Side-chain substitutions in a minibinder against a Prevotella anti-sigma factor antagonist

The target is the anti-sigma factor antagonist from Prevotella sp.

Target sequence: MFKITLSEQTEKLVFILVGDLDNAASPEAARGFEPVFERTDCNVLIDCTELNYISSSGLRILLNLYKHTHANHHWVTLKGMSNEVREVLVLGGFLQLFLTED

Starting binder sequence: SPELSRRAREILRRLREGEDVEELAREVARIVIEEARENGEDITDVYFDVLFEFLDFASSKEEYRQLKELFDYILKELEEERRRQ

Co-folded model of the target and the binder:
Amino acid sequence: MFKITLSEQTEKLVFILVGDLDNAASPEAARGFEPVFERTDCNVLIDCTELNYISSSGLRILLNLYKHTHANHHWVTLKGMSNEVREVLVLGGFLQLFLTED
Amino acid sequence: SPELSRRAREILRRLREGEDVEELAREVARIVIEEARENGEDITDVYFDVLFEFLDFASSKEEYRQLKELFDYILKELEEERRRQ
Repeated sequence: MFKITLSEQTEKLVFILVGDLDNAASPEAARGFEPVFERTDCNVLIDCTELNYISSSGLRILLNLYKHTHANHHWVTLKGMSNEVREVLVLGGFLQLFLTED
Repeated sequence: SPELSRRAREILRRLREGEDVEELAREVARIVIEEARENGEDITDVYFDVLFEFLDFASSKEEYRQLKELFDYILKELEEERRRQ
């Protein structure tokens, strides 16, 4: 089960992820993140506090967010990752693409 | 790509069978560089495509540990190859 919620703030886009971002959830996640690709002027915060799992298709979505924001001189911050999710994200230097917060 | 998926599975099998991780990493690094050049692709995109293919086939903490070691060596090889360029 997966849910993505968008909040908009004055200076950044905030997304809240809940549940398992697996292969089945990836189309919904990609649709939920579409507002990022409609802009070139904002940073992105992804609240992972309630994110329990992320698959390789979820990582591809995050990579695409990085590429878009980085090309526009902005960044993606990942907040509140569990140890399990962090262990996946650190593989191969992937987590280094992002800013992190507790 | 289907071809990267096949290569990732083959290399993961060889890693499980005890082939030298540093030699496997050199092989993967060369594949990444050659694919990026031949297809005009960003080397970072190819690298992460390969990482994600390996991740798709890993299913245990021990396999994730093996992948971490492999990719640490791959990154080292890619950095060394960039300096030679």

All structures and binding effects here are model predictions, and experiments might show otherwise.

The first trial combines Y47->G and L55->V in helix 3 of the binder, and the predicted effect is neutral. G47 loses the tyrosine's packing and hydrogen bond to the backbone of target G92, while V55 rests against target L59 instead of L91. Either the lost contacts are dispensable or the new ones compensate. The starting design remains the current lead.

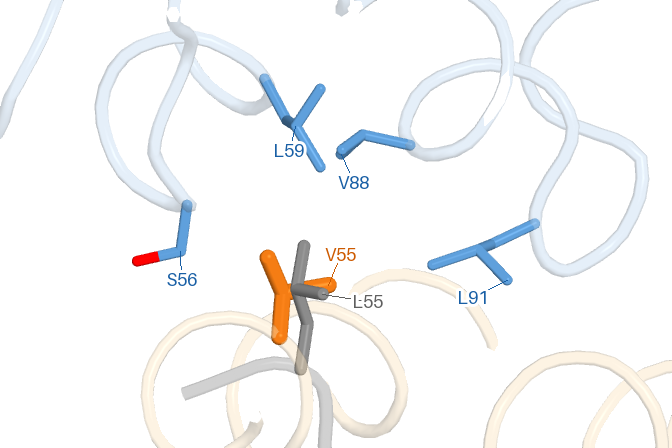
L55->V, with the old side chain in gray, the new one in orange, and target S56, L59, V88 and L91 in blue. These views use one predicted model apiece and draw its polar contacts as dashes; the discussion ignores those that don't recur across predictions.

F48->M, also in helix 3, is strongly disfavored by the calculation. Methionine meets the same hydrophobic target residues, L63, F94 and L97, but nearby salt bridges rearrange and binder D56 loses its hydrogen bond to target S56. A flexible chain may seat the helix less well than a rigid ring.

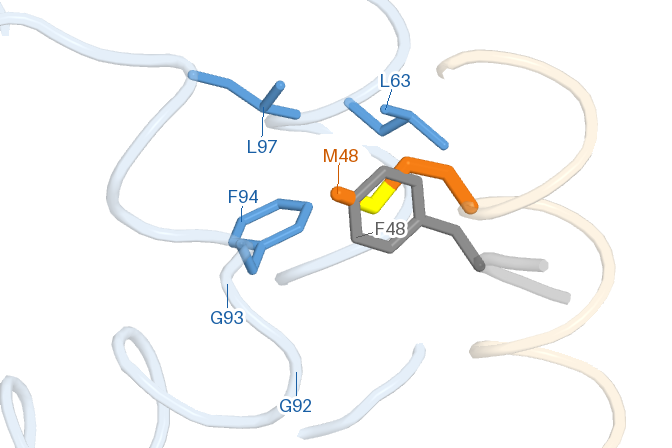
F48->M beside target L63, F94 and L97.

With E53->Q, the design ranks level with the current lead, which is retained. The salt bridge to target R60 dwindles to a glancing contact, suggesting that this charge contributes little, perhaps because binder D49 already pairs with the same arginine.

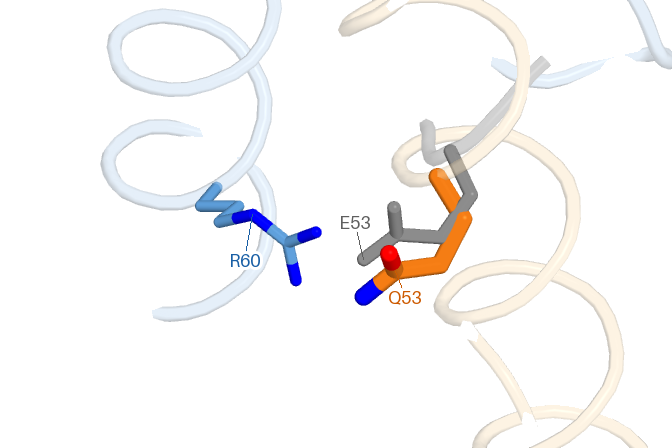
E53->Q beside target R60.

Together, F48->L and D49->P are predicted to weaken binding greatly. Leucine keeps target L63 but no longer reaches F94 or L97, and proline gives up the salt bridge to target R60. Proline may also distort helix 3, so either substitution could be responsible.

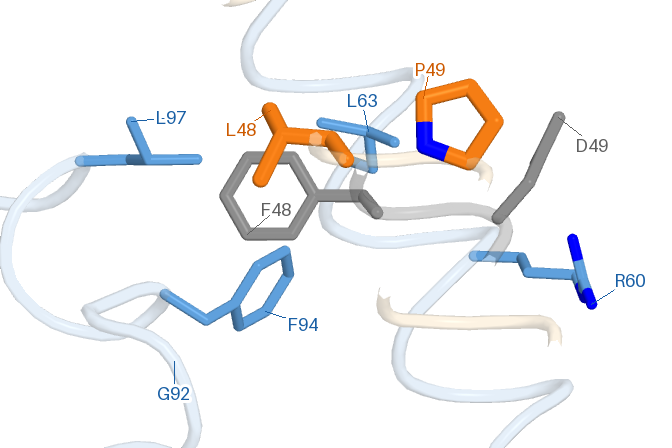
F48->L and D49->P with target R60, L63, F94 and L97.

The pair F48->Y and D56->H comes out behind in the prediction. Tyrosine preserves the contacts with target L63, F94 and L97, whereas histidine loses the hydrogen bond to target S56 and only grazes that residue and N23. The contacts point toward position 56 as the cause, although the trial does not isolate it.

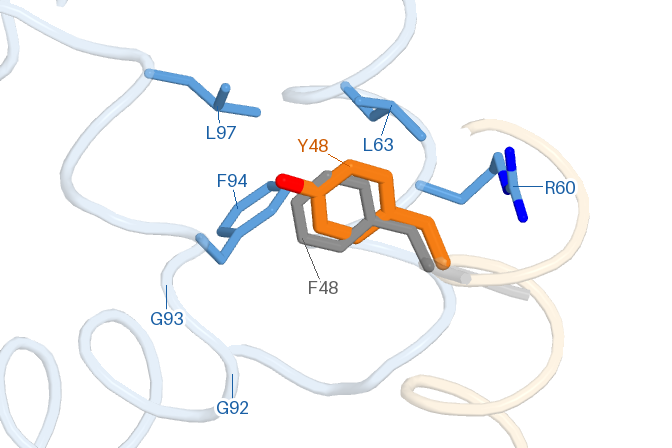
F48->Y among target R60, L63, F94 and L97.

For D45->P, the predicted effect is negative. Proline still lies against target K67 but cannot form the aspartate's salt bridge. The cost may reflect the missing charge, the constraint that proline places on helix 3, or both.

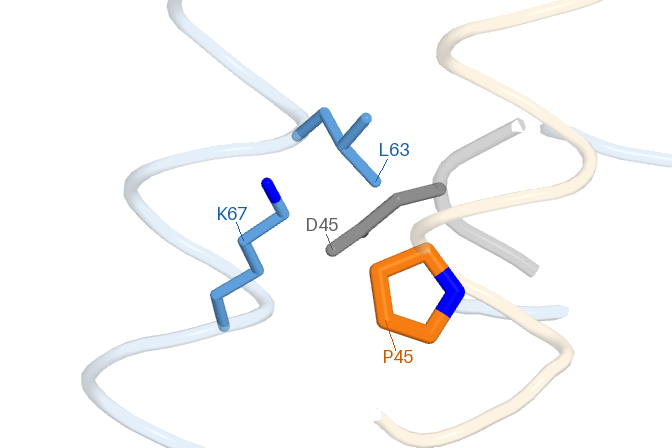
D45->P near target L63 and K67.

L51->S ranks far lower than the current lead. Leucine extends from helix 3 to cover G92 in a target loop, while serine makes no lasting contact. Since glycine leaves its backbone accessible, a substantial nonpolar side chain probably fits against it better than a small polar one.

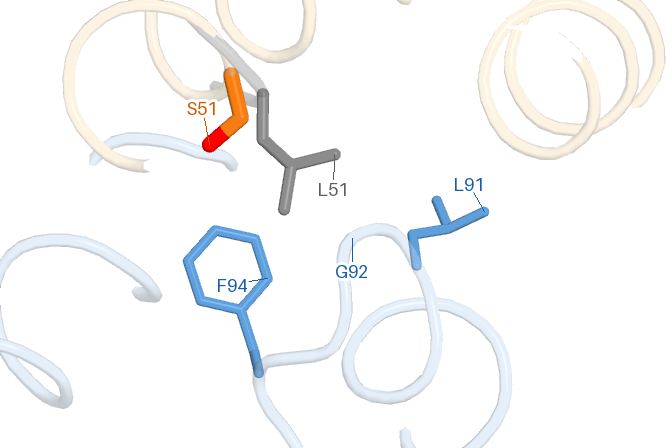
L51->S facing target L91, G92 and F94.

The calculation strongly disfavors Y47->T combined with F71->M in helix 4. Originally Y47 packs against target G92 and hydrogen-bonds to its backbone, and F71 just brushes the same residue. The variant cannot be placed reliably on the target, so there are no new contacts to explain the result.

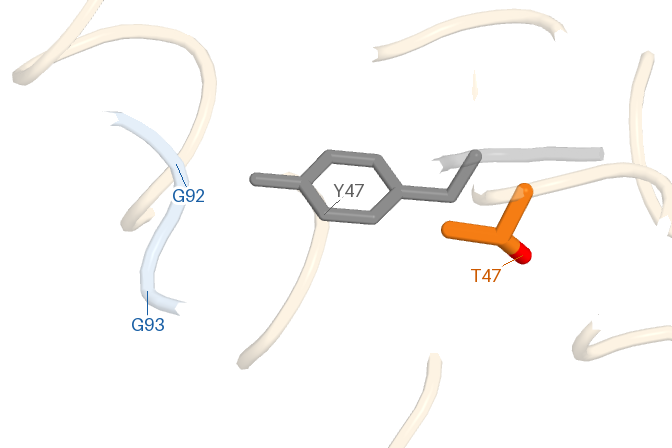
Y47->T with target G92 and G93.

L51->D is predicted to weaken binding sharply. Aspartate touches target F94 in place of G92, bringing a charge against a hydrophobic surface. Taken with the serine result, this suggests that position 51 needs nonpolar bulk.

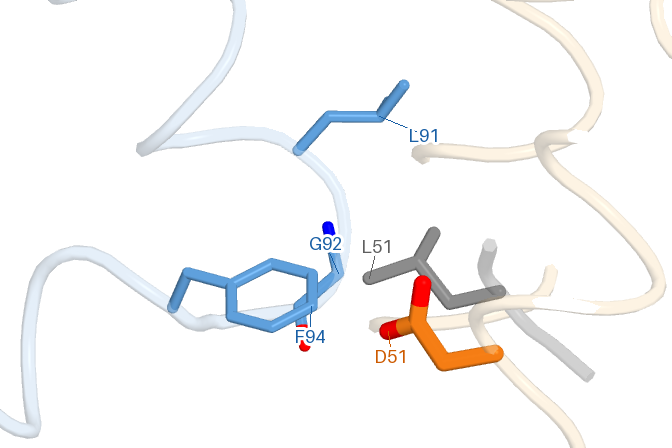
L51->D facing target L91, G92 and F94.

A trial of F52->I with F71->Y comes out even in the prediction, and neither is kept. Isoleucine retains target L59, R60 and L63 but exchanges F94 for S56, while tyrosine settles against target L91 and G92, a loop that F71 only skimmed. Binder D49 also switches its salt bridge from target R60 to K67, replacing that of binder D45. Gains and losses may cancel.

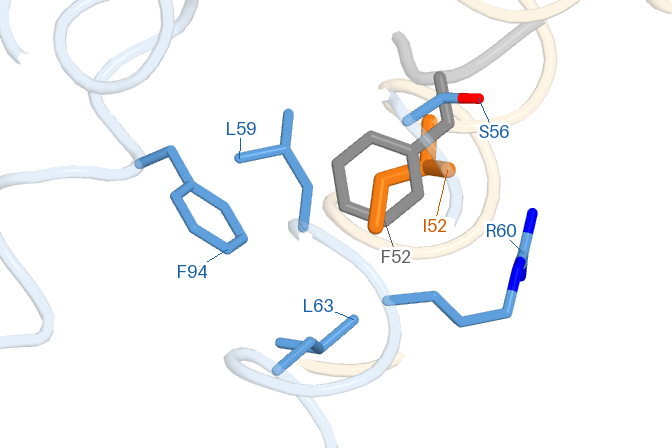
F52->I among target S56, L59, R60, L63 and F94.

At the same positions, F52->Y and F71->S come out far behind in the prediction. No dependable bound arrangement emerges to compare with the original packing of F52 against target L59, R60, L63 and F94. The added hydroxyl may suit that site poorly, or serine may leave helix 4 badly supported.

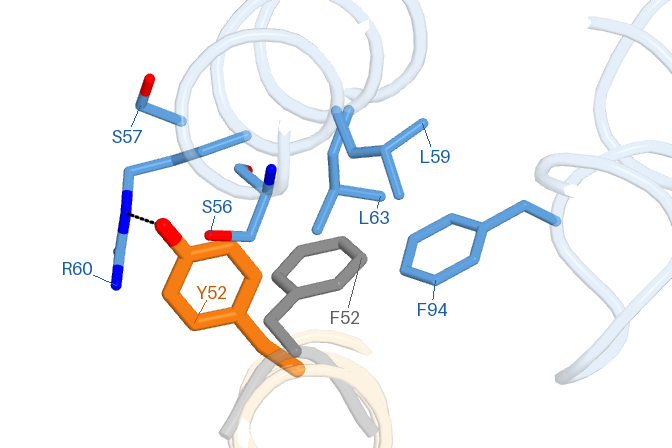
F52->Y with target L59, R60, L63 and F94.

V32->I in helix 2 and E53->M in helix 3 are together favored by the calculation, and this variant becomes the current lead. Position 32 has no sustained target contact before or after, and methionine drops the salt bridge to target R60 without replacing it. The contacts do not explain the gain. Better packing or helix stability within the binder is possible, but neither substitution can be credited alone.

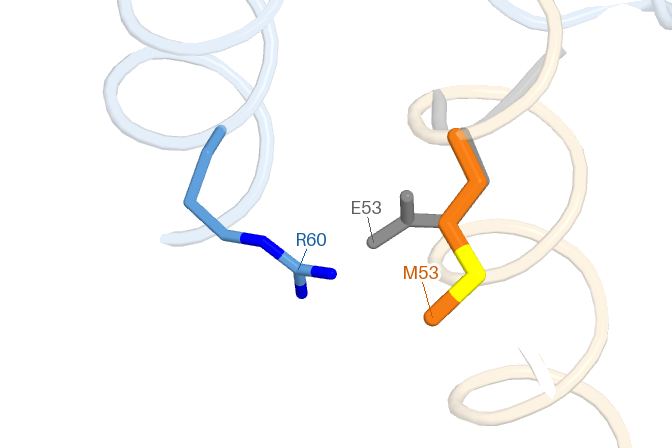
E53->M beside target R60.

On this background, E10->D in helix 1 with F48->Y leaves the ranking essentially unchanged, and the pair is set aside. Neither residue at position 10 engages the target, and tyrosine again preserves the contacts with target L63, F94 and L97. This supports the inference that D56->H caused the earlier decline, although the backgrounds differ.

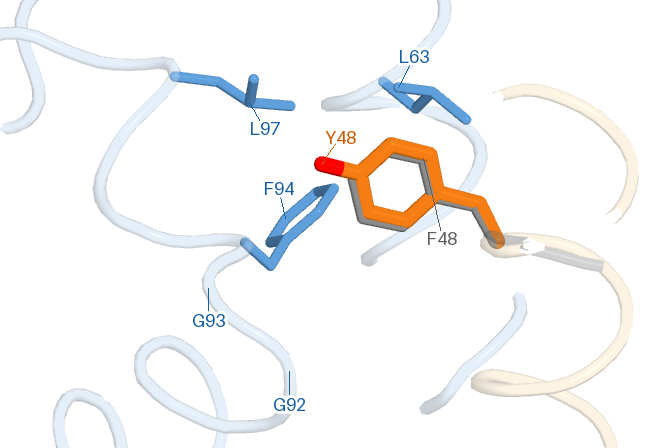
F48->Y against target L63, F94 and L97.

L55->I is predicted to strengthen binding and joins V32->I and E53->M in the current lead. Leucine contacted target L91, whereas isoleucine spans L59 and L91, and binder F71 now rests on target G92. Valine, tried earlier alongside Y47->G, reached L59 but lost L91. Branching near the backbone may therefore supply the L59 contact, with isoleucine's extra carbon preserving the reach to L91.

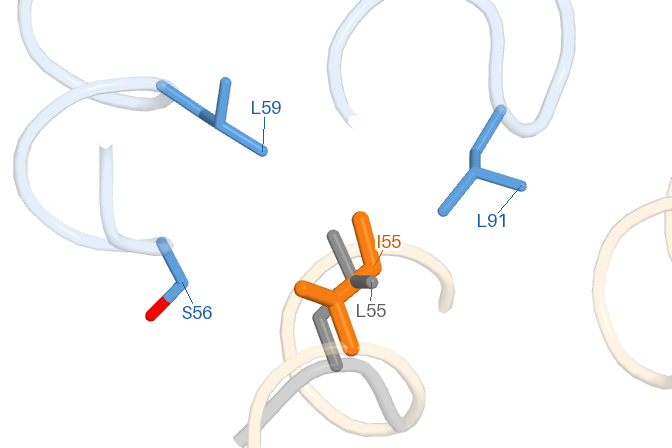
L55->I with target S56, L59 and L91.

Combining R37->K in helix 2 with F48->Y has no appreciable predicted effect, so the current lead stands. Position 37 makes no persistent target contact with either side chain, and tyrosine covers target L63, F94 and L97 as phenylalanine does. The site appears to tolerate the hydroxyl without benefiting from it.

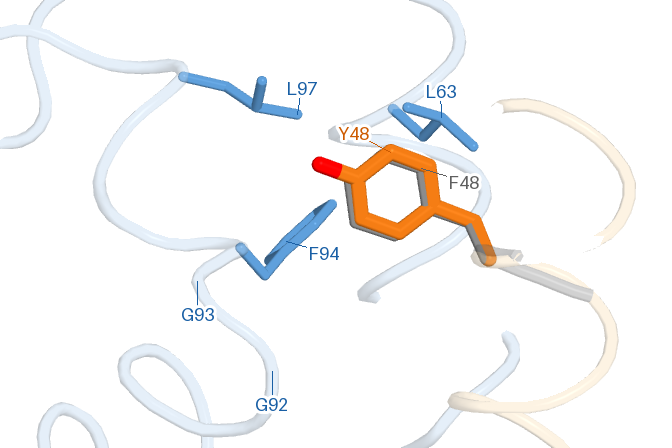
F48->Y near target L63, G92, G93, F94 and L97.

F71->Y on its own ranks much lower and is discarded. Both rings lie against target G92, so the contacts offer no explanation. Burying the hydroxyl could be costly, but any such penalty must depend on its surroundings, because the same substitution was tolerated alongside F52->I in the starting design.

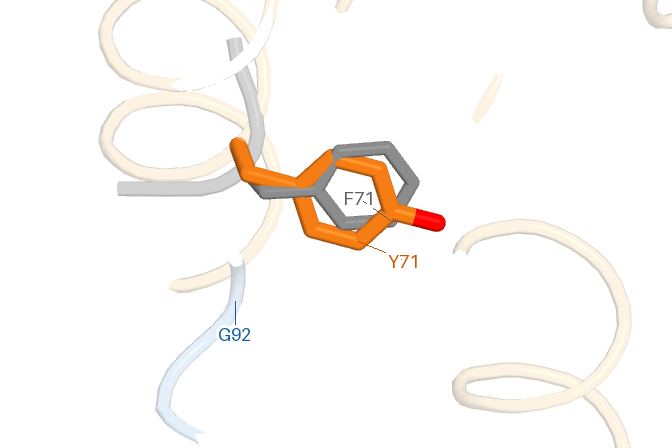
F71->Y beside target G92.

The best design overall carries V32->I, E53->M and L55->I. It ranks higher than the starting design, and its interface is predicted with confidence.

Final binder sequence: SPELSRRAREILRRLREGEDVEELAREVARIIIEEARENGEDITDVYFDVLFMFIDFASSKEEYRQLKELFDYILKELEEERRRQ

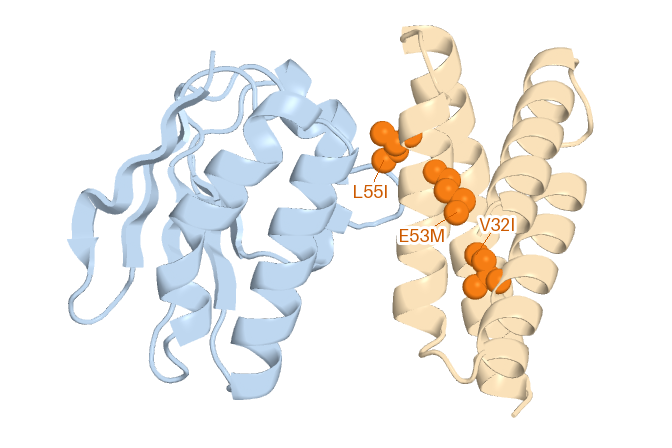
The final complex, with the target in pale blue, the binder in pale orange and the side chains that differ from the start as orange spheres.

For this target, the predictions favor a binder whose helix 3 presents a hydrophobic face. Position 48 suits an aromatic ring against target L63, F94 and L97, position 51 a leucine over target L91 and G92, and position 55 an isoleucine bridging target L59 and L91. Phenylalanine at 52 fills the site formed by target L59, R60, L63 and F94. Binder Y47, Y64 and F71 add aromatic cover to the target loop at L91 and G92, although Y47 can be lost in at least one combination.

Around this core, the favored design pairs binder D45 with target K67, binder D49 with target R60 and binder K61 with target E87, while binder D56 hydrogen-bonds to target S56. An acid at position 53 appears unnecessary. The predictions argue against methionine at 48, small polar or acidic residues at 51, proline at 45 and, in the final design, tyrosine at 71. Leucine at 48, proline at 49, histidine at 56, threonine at 47, tyrosine at 52 and methionine or serine at 71 also warrant caution, though each was disfavored only as part of a pair.